Design review of a minibinder against a GyrI-like domain-containing protein

A lysine near the end of a helix marks this site on a GyrI-like domain-containing protein from Bacillaceae. It offers a positive charge, a long aliphatic stem and a backbone open to hydrogen bonding, while the neighbouring loops supply nonpolar patches and acidic side chains. The binder has 63 residues, in two helices joined by a loop. All structures and binding outcomes here are computed, not measured.

Target sequence: MTHLKYEIKQIPAYRAMGLRGDISFQHIEAIADLIHTSITRVDELQYVVNKEVRLGLSYHLRPDGFTYYSVYEVQKSQPLLEGMVDIHVPEMTYFVTSHQGGSVEATYQQIMEWFKESEYIPLREEGITYFDELPIKHDIHHRTSNPNDPHFEIRIPITKP

Starting design: NKEETIKKLLTRIRIGADSIISLTNRLFFKKLSPDKKKKIIDSIEEDIEYIEVKIEKIKKLLE

The two are predicted to dock like this:
């Protein structure tokens, strides 16, 4: 039986730059175009920390979809480029695991089962209404990942109640 | 202490409620086959059972 391997990790604040989309569940295919455009523009980022690592940041801020950032970490010297957005990710503690092939849905189901019995809960920022059981999902994608069998890191911000 | 335990159980009840909200939003806003809708209803039922277990534990602590 396969067990979900994980760690609890504090990750310092960082700045990232790229593209943002408000993705509707009825038009989920728009996410692929957003990702593609962010990838084709990565070479414009003169102060990118690592061009090989793309961050997919999901914020479940609406009942019928979510806000998605396809971004790259940048140094503070990076000027805001035309058509791009700037995001500051604060220092947080994360539940960290990976998707290592197979069904992404199955991976997230295992994550939810872990949370149901854990002393940790998914982080919810004060004053913000969220519309998913995992309100914030950060996916870490390496350029060398096999697109036919994707592997990526999953970071879920957490707190103790 | 009982107060700390109850707070943790209340937090778990909130997690179950958030899951139910998410699942109903999928029923409201996604195009889903009848089979997928049935699976979502089953998942809501599981969330209800999860919440009921936590409520029962709180009741025992308040006796």
């Amino acid at each position: 039986m396969t067990h979900l391997k994980y760690e609890i990790k504090q990750i310092p604040a960082y700045r990232a730059m790229g593209l943002r989309g408000d993705i509707s569940f009825q038009h989920i295919e728009a996410i692929a175009d957003l990702i593609h455009t962010s990838i084709t523009r990565v070479d414009e980022l003169q102060y990118v920390v690592n061009k090989e690592v793309r961050l997919g940041l999901s914020y479940h801020l609406r009942p019928d979809g979510f806000t998605y950032y396809s971004v790259y970490e940048v140094q503070k010297s990076q000027p805001l480029l035309e058509g791009m957005v700037d995001i500051h990710v604060p220092e947080m503690t994360y539940f960290v695991t990976s998707h290592q092939g197979g069904s992404v849905e199955a991976t997230y189901q295992q994550i939810m089962e872990w949370f149901k019995e854990s002393e940790y809960i998914p982080l919810r920022e004060e004053g913000i209404t969220y519309f998913d059981e995992l309100p914030i999902k950060h996916d870490i994608h390496h350029r060398t990942s096999n697109p036919n069998d994707p592997h990526f890191e999953i970071r879920i911000p957490i707190t103790k109640p | 202490n009982k107060e700390e335990t109850i707070k943790k159980l209340l937090t778990r009840i909130r997690i179950g409620a958030d899951s139910i909200i998410s699942l109903t939003n999928r029923l409201f806003f996604k195009k889903l086959s009848p089979d997928k809708k049935k699976k979502i209803i089953d998942s809501i039922e599981e969330d209800i059972e999860y919440i009921e277990v936590k409520i029962e534990k709180i009741k025992k602590l308040l006796e």

At the start, the binder's first helix runs from target Ile121 and Pro161, past Arg124, Asp132 and Glu133, to Pro63 and Asp64. Its loop rests on target Phe25, and its second helix meets the lysine, target Lys116, through Asp47 and Tyr50. Each mutant is made from the best design so far and compared with it.

p.Arg12Lys, p.Phe29Tyr and p.Lys30Met together: a far better binder, by prediction. In the first helix, Lys12 keeps the arginine's hydrogen bonds to the backbone of target Phe115 and Ser118, loses the one to Tyr120 and lies against Lys116. Tyr29, at the helix end, adds target Phe25 to its contacts with Pro63 and Asp64. Met30 in the loop stays on Phe25, plausibly a better partner for that ring than a charged lysine. This mutant cannot apportion the credit, and all three changes are carried forward.

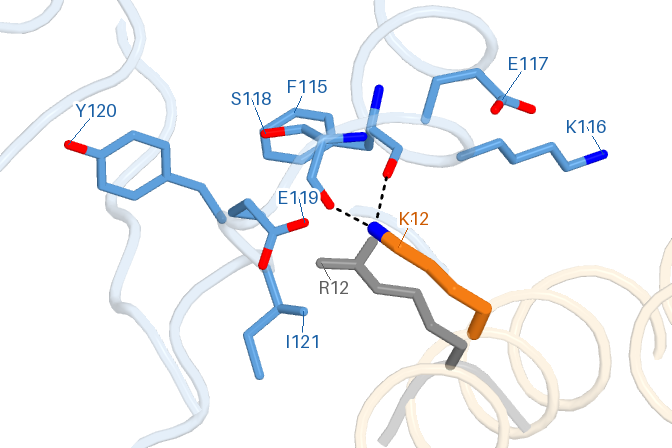
p.Arg12Lys beside target Phe115, Lys116, Ser118 and Tyr120, with the old side chain gray, the new one orange and target residues blue. Each close-up shows one of several predicted models, with close polar atoms joined by dashes; the discussion ignores those that don't recur across predictions.

After p.Asp18Leu, p.Met30Ile and p.Tyr50Phe, the binder is expected to bind far more loosely. Leu18, in the first helix, still touches target Arg124 and Glu133 but cannot form the aspartate's salt bridge to Arg124. Phe50 stays against target Lys116 without the hydroxyl that bonded to its backbone, and Ile30 remains on target Phe25. Either lost polar contact could account for the decline.

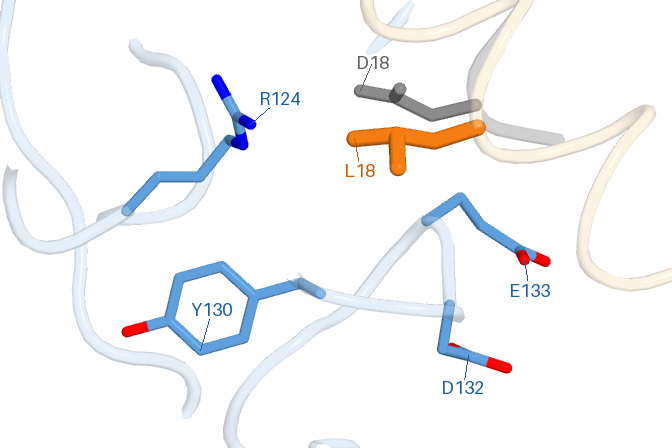
p.Asp18Leu beside target Arg124, Asp132 and Glu133.

With p.Lys36Asp, p.Tyr50Phe and p.Glu52Lys applied, predicted binding is reduced. All three lie in the second helix. Lys36 only grazes target Glu105, Asp36 makes no lasting contact, and position 52 stays off the target either way. The clearest loss is again Tyr50's hydrogen bond to the backbone of target Lys116, though the two charge reversals may also matter.

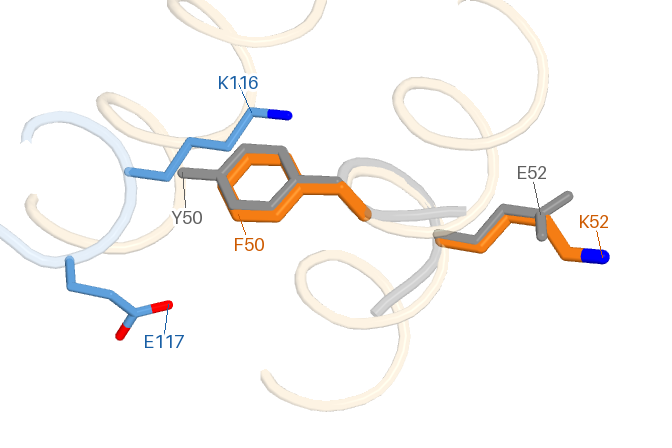
p.Tyr50Phe and p.Glu52Lys with target Lys116 and Glu117.

p.Lys12Tyr alone: a far worse binder in the model. The ring lies against target Ile121 and Pro161, giving up the hydrogen bonds to Phe115 and Ser118 and the contact with Lys116. Backbone carbonyls at the end of a helix suit a positively charged donor, and nonpolar contact nearby does not appear to compensate.

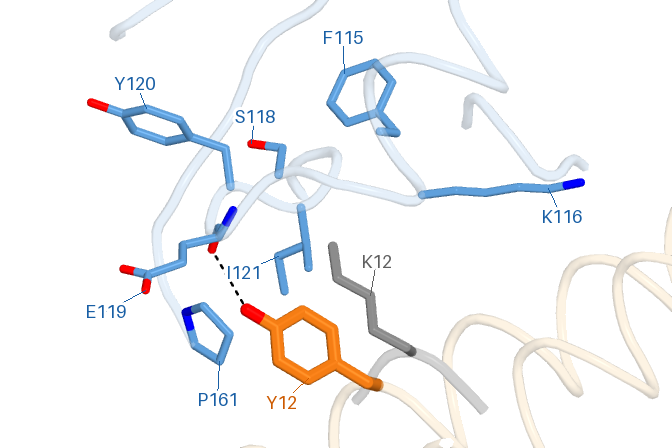
p.Lys12Tyr among target Phe115, Ser118, Ile121 and Pro161.

After p.Lys12Ile, p.Asp47Glu and p.Tyr50Phe, the binder is predicted to bind much more loosely. The model cannot place it reliably, so its new contacts are unknown. Isoleucine and phenylalanine lack the donors that bond to the target backbone, and glutamate lengthens the salt-bridge partner of target Lys116. All three changes bear on the same part of the site, and none can be singled out.

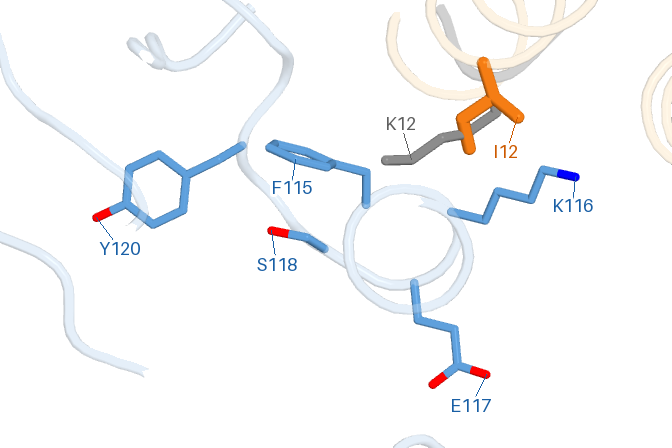
p.Lys12Ile near target Phe115, Lys116, Ser118 and Tyr120.

With p.Lys12Arg applied, restoring the starting residue, computed binding is greatly reduced. Arginine bonds to the backbone of target Phe115, Ser118 and Tyr120 but loses the lysine's contact with Lys116. This isolates lysine as valuable at position 12. The hydrogen bonds do not explain the gap; perhaps the compact ammonium group fits this helix end better than a broad guanidinium.

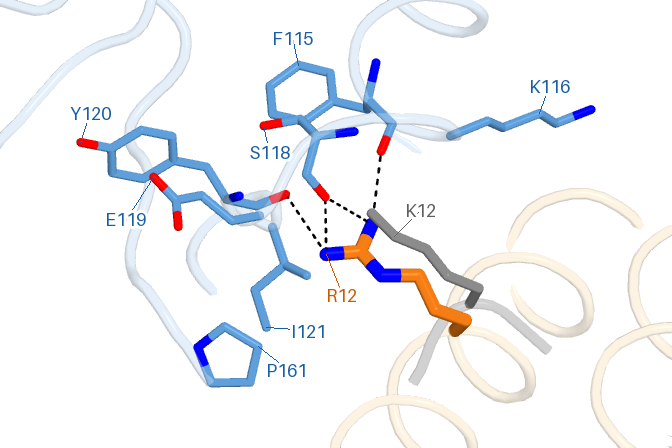
p.Lys12Arg beside target Phe115, Lys116, Ser118 and Tyr120.

p.Lys12Tyr, p.Ser19Asn and p.Met30Phe together: a far worse predicted binder. No dependable binding arrangement emerges. The changes remove Lys12's backbone bonds, enlarge a first-helix serine that just reaches target Glu133, and put a rigid ring where methionine meets target Phe25. Tyr12 is already costly alone, so little can be concluded about the other two.

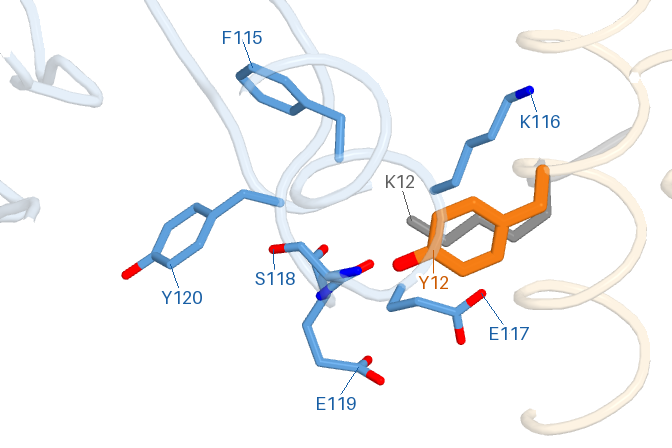
p.Lys12Tyr near target Phe115, Lys116 and Ser118, with the mutant laid onto the earlier design's pose.

After p.Tyr29Pro, the binder is expected to bind far more loosely. Its position on the target becomes uncertain. Tyr29 spans target Phe25, Pro63 and Asp64, a reach that proline lacks. Proline also has no backbone amide hydrogen and may distort the end of the first helix, so both contact and shape could suffer.

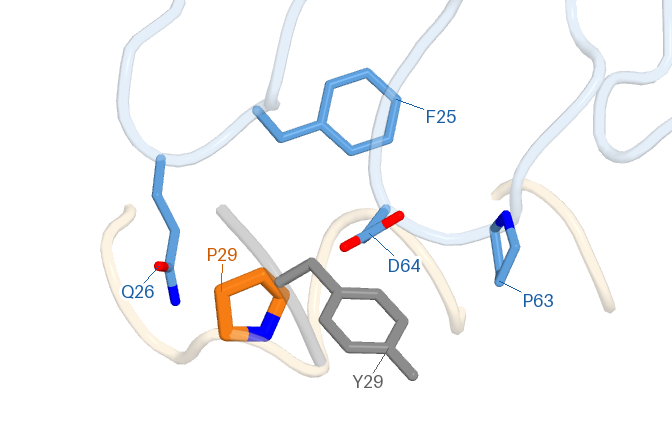
p.Tyr29Pro near target Phe25, Pro63 and Asp64, with the mutant laid onto the earlier design's pose.

With p.Ile15Leu applied, predicted binding is enhanced. In the first helix, isoleucine touches only target Ile121, whereas leucine settles against Met112, Phe115, Lys116 and Pro122. Branching one carbon further from the backbone seems to let it reach this largely nonpolar pocket. Binder Lys12 also trades its contact with target Lys116 for a hydrogen bond to the Tyr120 backbone. Leu15 is carried forward.

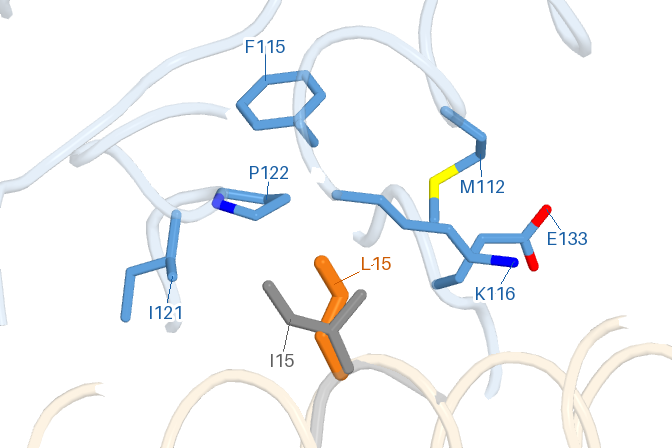
p.Ile15Leu among target Met112, Phe115, Lys116, Ile121 and Pro122.

p.Lys54Tyr: a far worse binder, by prediction. Lys54, in the second helix, has no persistent target contact, and tyrosine only brushes target Lys116. The damage appears elsewhere: binder Tyr50 loses its bond to the Lys116 backbone, Leu15 loses contact with Lys116, and Lys12 lets go of target Tyr120. The added ring may unsettle the arrangement around the target lysine.

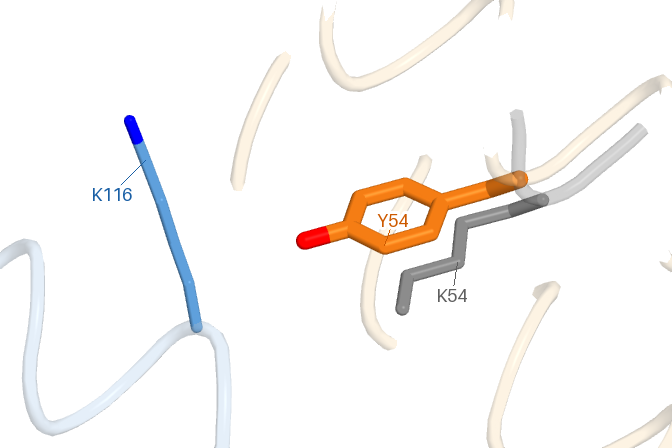
p.Lys54Tyr beside target Lys116.

After p.Lys31Tyr, the binder likely binds more loosely, according to the model. In the loop, Lys31 both rests on target Gln26 and hydrogen-bonds to its backbone. Tyrosine keeps the contact but drops the bond, which suggests that a flexible donor is useful at this edge of the site.

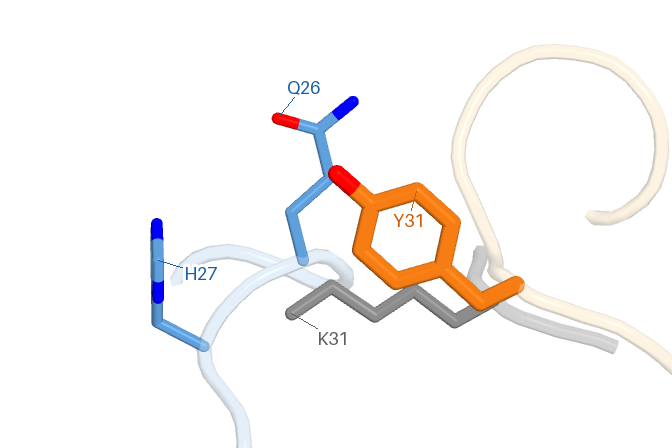
p.Lys31Tyr beside target Gln26 and His27.

With p.Tyr50Asn applied, computed binding is greatly reduced. Asparagine is polar but apparently too short: it hardly reaches target Lys116, losing both the ring's contact and the backbone hydrogen bond. Binder Leu15 also loses contact with Lys116, and Lys12's return to it does not make up the loss.

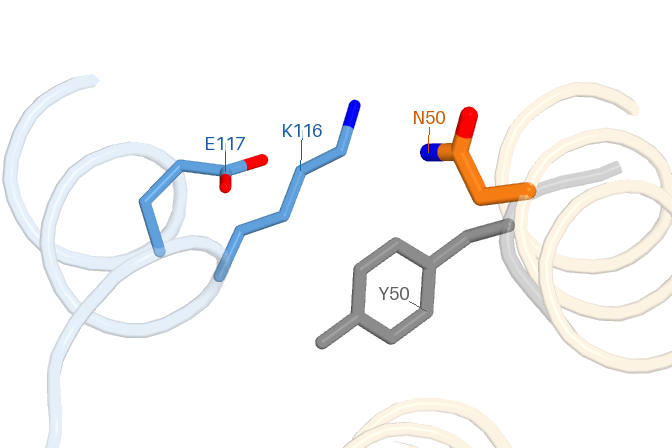
p.Tyr50Asn beside target Lys116 and Glu117.

p.Lys36Arg, p.Tyr50Leu and p.Lys54Tyr together: a much worse predicted binder. Arg36 preserves the salt bridge that Lys36 now makes with target Glu105. Leu50 touches target Lys116 without bonding to it, and Tyr54 again only skims it. Binder Lys12 shifts from target Tyr120 toward Lys116, while Leu15 loses Lys116. Tyr54 alone gives a large decline, so the cost of Leu50 remains unclear.

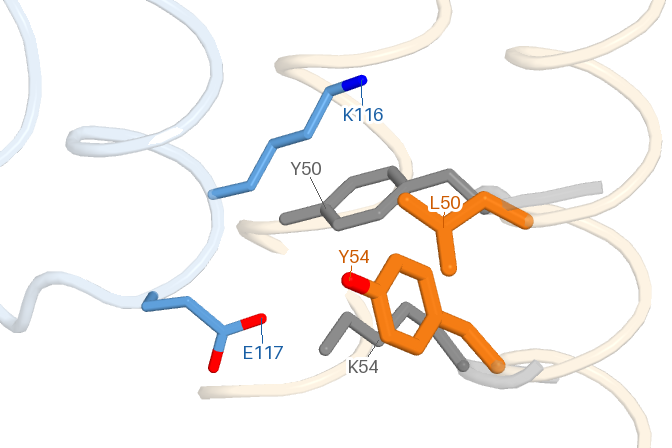
p.Tyr50Leu and p.Lys54Tyr with target Lys116 and Glu117.

After p.Ile40Lys, the binder is expected to bind tighter. Ile40, in the second helix, makes no regular target contact, whereas lysine takes over the salt bridge to target Glu105 from binder Lys36. Position 40 may be the better place from which to reach that acid. The gain comes even though binder Arg26, now against target Phe25, loses its salt bridge to Glu133 and approaches the like-charged Lys137. Lys40 is carried forward.

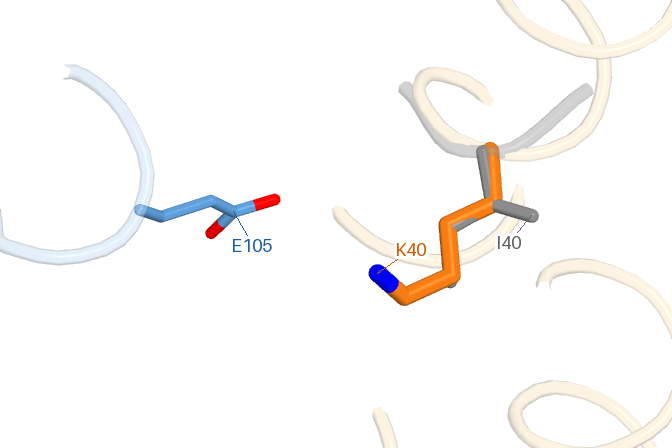
p.Ile40Lys beside target Glu105.

With p.Lys7Arg applied, predicted binding is about the same. Early in the first helix, arginine adds a hydrogen bond to the backbone of target Pro161, where lysine has no stable contact. A bond to the target's last residue, probably exposed and mobile, may be worth little. The design keeps Lys7.

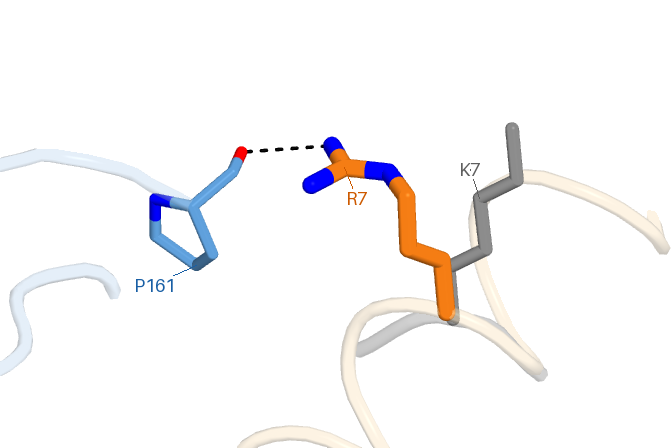
p.Lys7Arg beside target Pro161.

p.Lys12Tyr, p.Leu15Val and p.Asp47Tyr together: a far worse binder in the model. The binder shifts on the target. Tyr12 exchanges the lysine's backbone bonds for one to target Glu119 and lies on Glu119, Ile121 and Pro161, while the shorter Val15 leaves the pocket for Ile121. Tyr47 touches target Lys116 and bonds to Glu133, and binder Glu46 takes over the salt bridge to Lys116. Binder Thr11, Asp18 and Ser22 each lose a contact, and the substitutes seem a poor trade.

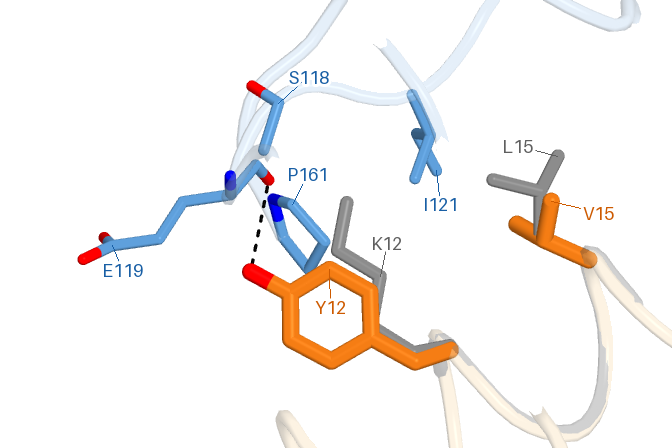
p.Lys12Tyr and p.Leu15Val near target Ser118, Glu119, Ile121 and Pro161, with the old binder laid onto the new pose.

After p.Leu15Ala, p.Ser19Lys and p.Arg26Pro, the binder is predicted to bind far more loosely. The model finds no convincing placement. Alanine is too small to fill Leu15's pocket, lysine adds bulk beside target Glu133, and proline removes Arg26's salt bridge to target Asp132 while risking a kink in the first helix. Any of these could contribute.

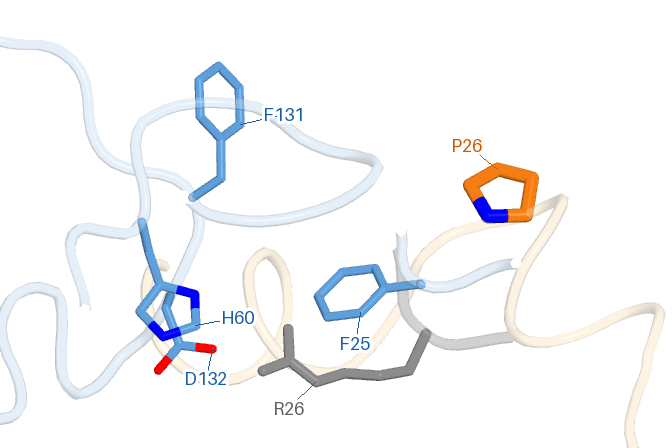
p.Arg26Pro near target Phe25, His60, Phe131 and Asp132, with the mutant laid onto the earlier design's pose.

With p.Tyr50His applied, expected binding is reduced. Histidine still lies against target Lys116 and hydrogen-bonds to it, but no longer makes tyrosine's backbone bond. The decline is milder than with asparagine, consistent with a ring preserving part of the interaction and tyrosine's longer reach completing it.

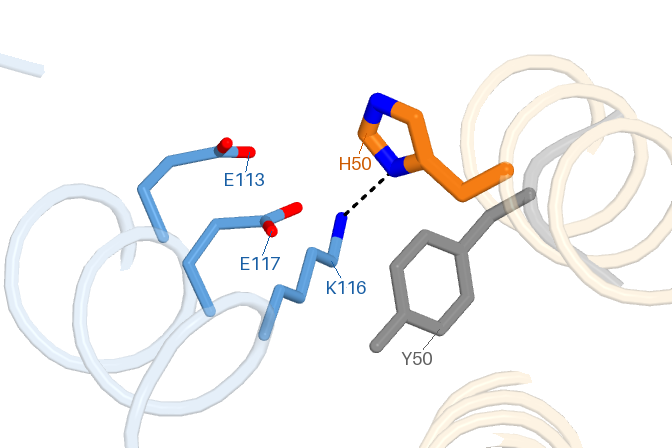
p.Tyr50His beside target Glu113, Lys116 and Glu117.

p.Ser19Gly: essentially no change in predicted binding. Glycine keeps little of the serine's contact with target Glu133, and binder Ser22 now leans on that glutamate instead of bonding to it. Binder Asn25 gains a bond to the backbone of target Phe131, while Asp47 comes near the like-charged Glu133. These shifts may cancel out, and Ser19 stays.

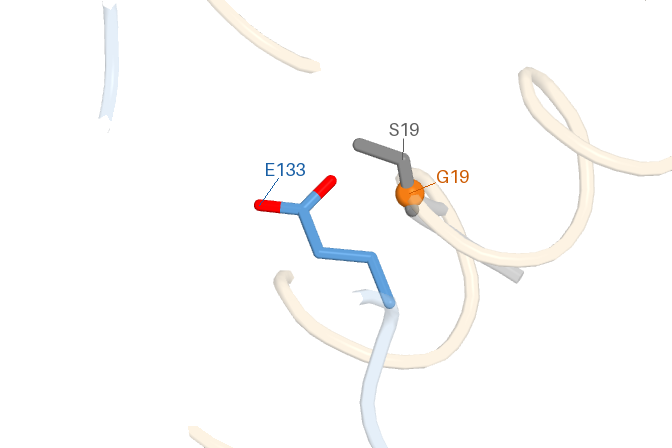
p.Ser19Gly beside target Glu133.

The best design overall carries p.Arg12Lys, p.Ile15Leu, p.Phe29Tyr, p.Lys30Met and p.Ile40Lys. It is predicted to bind far better than the start, with a confidently modelled interface.

Final design: NKEETIKKLLTKIRLGADSIISLTNRLFYMKLSPDKKKKKIDSIEEDIEYIEVKIEKIKKLLE

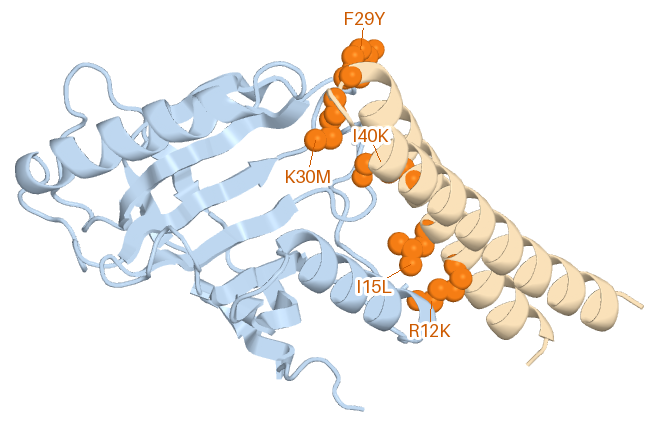
The whole final complex, with the target pale blue, the binder pale orange and side chains that differ from the start as orange spheres.

The predictions favor a binder that surrounds target Lys116 and its helix end. That means lysine at binder position 12 for the backbone of target Phe115, Ser118 and Tyr120, leucine at 15 for the pocket of Met112, Phe115 and Pro122, and tyrosine at 50 to lie on Lys116 and bond to its backbone. They also favor lysine at 40 opposite target Glu105, and lysine over tyrosine at 31 beside target Gln26.

The modelled interface further pairs binder Asp18 with target Arg124, binder Arg26 with target Asp132, and binder Asp47 with target Lys116, while binder Tyr29 and Met30 cover target Phe25. The evidence for these residues comes only from combined changes or a proline, so they are sensible defaults. Positions 7 and 19 tolerate the conservative single changes tried. The predictions argue against arginine or tyrosine at 12, shorter side chains at 50, tyrosine at 54 and proline in the first helix, and against trading a backbone hydrogen bond for a merely nonpolar contact.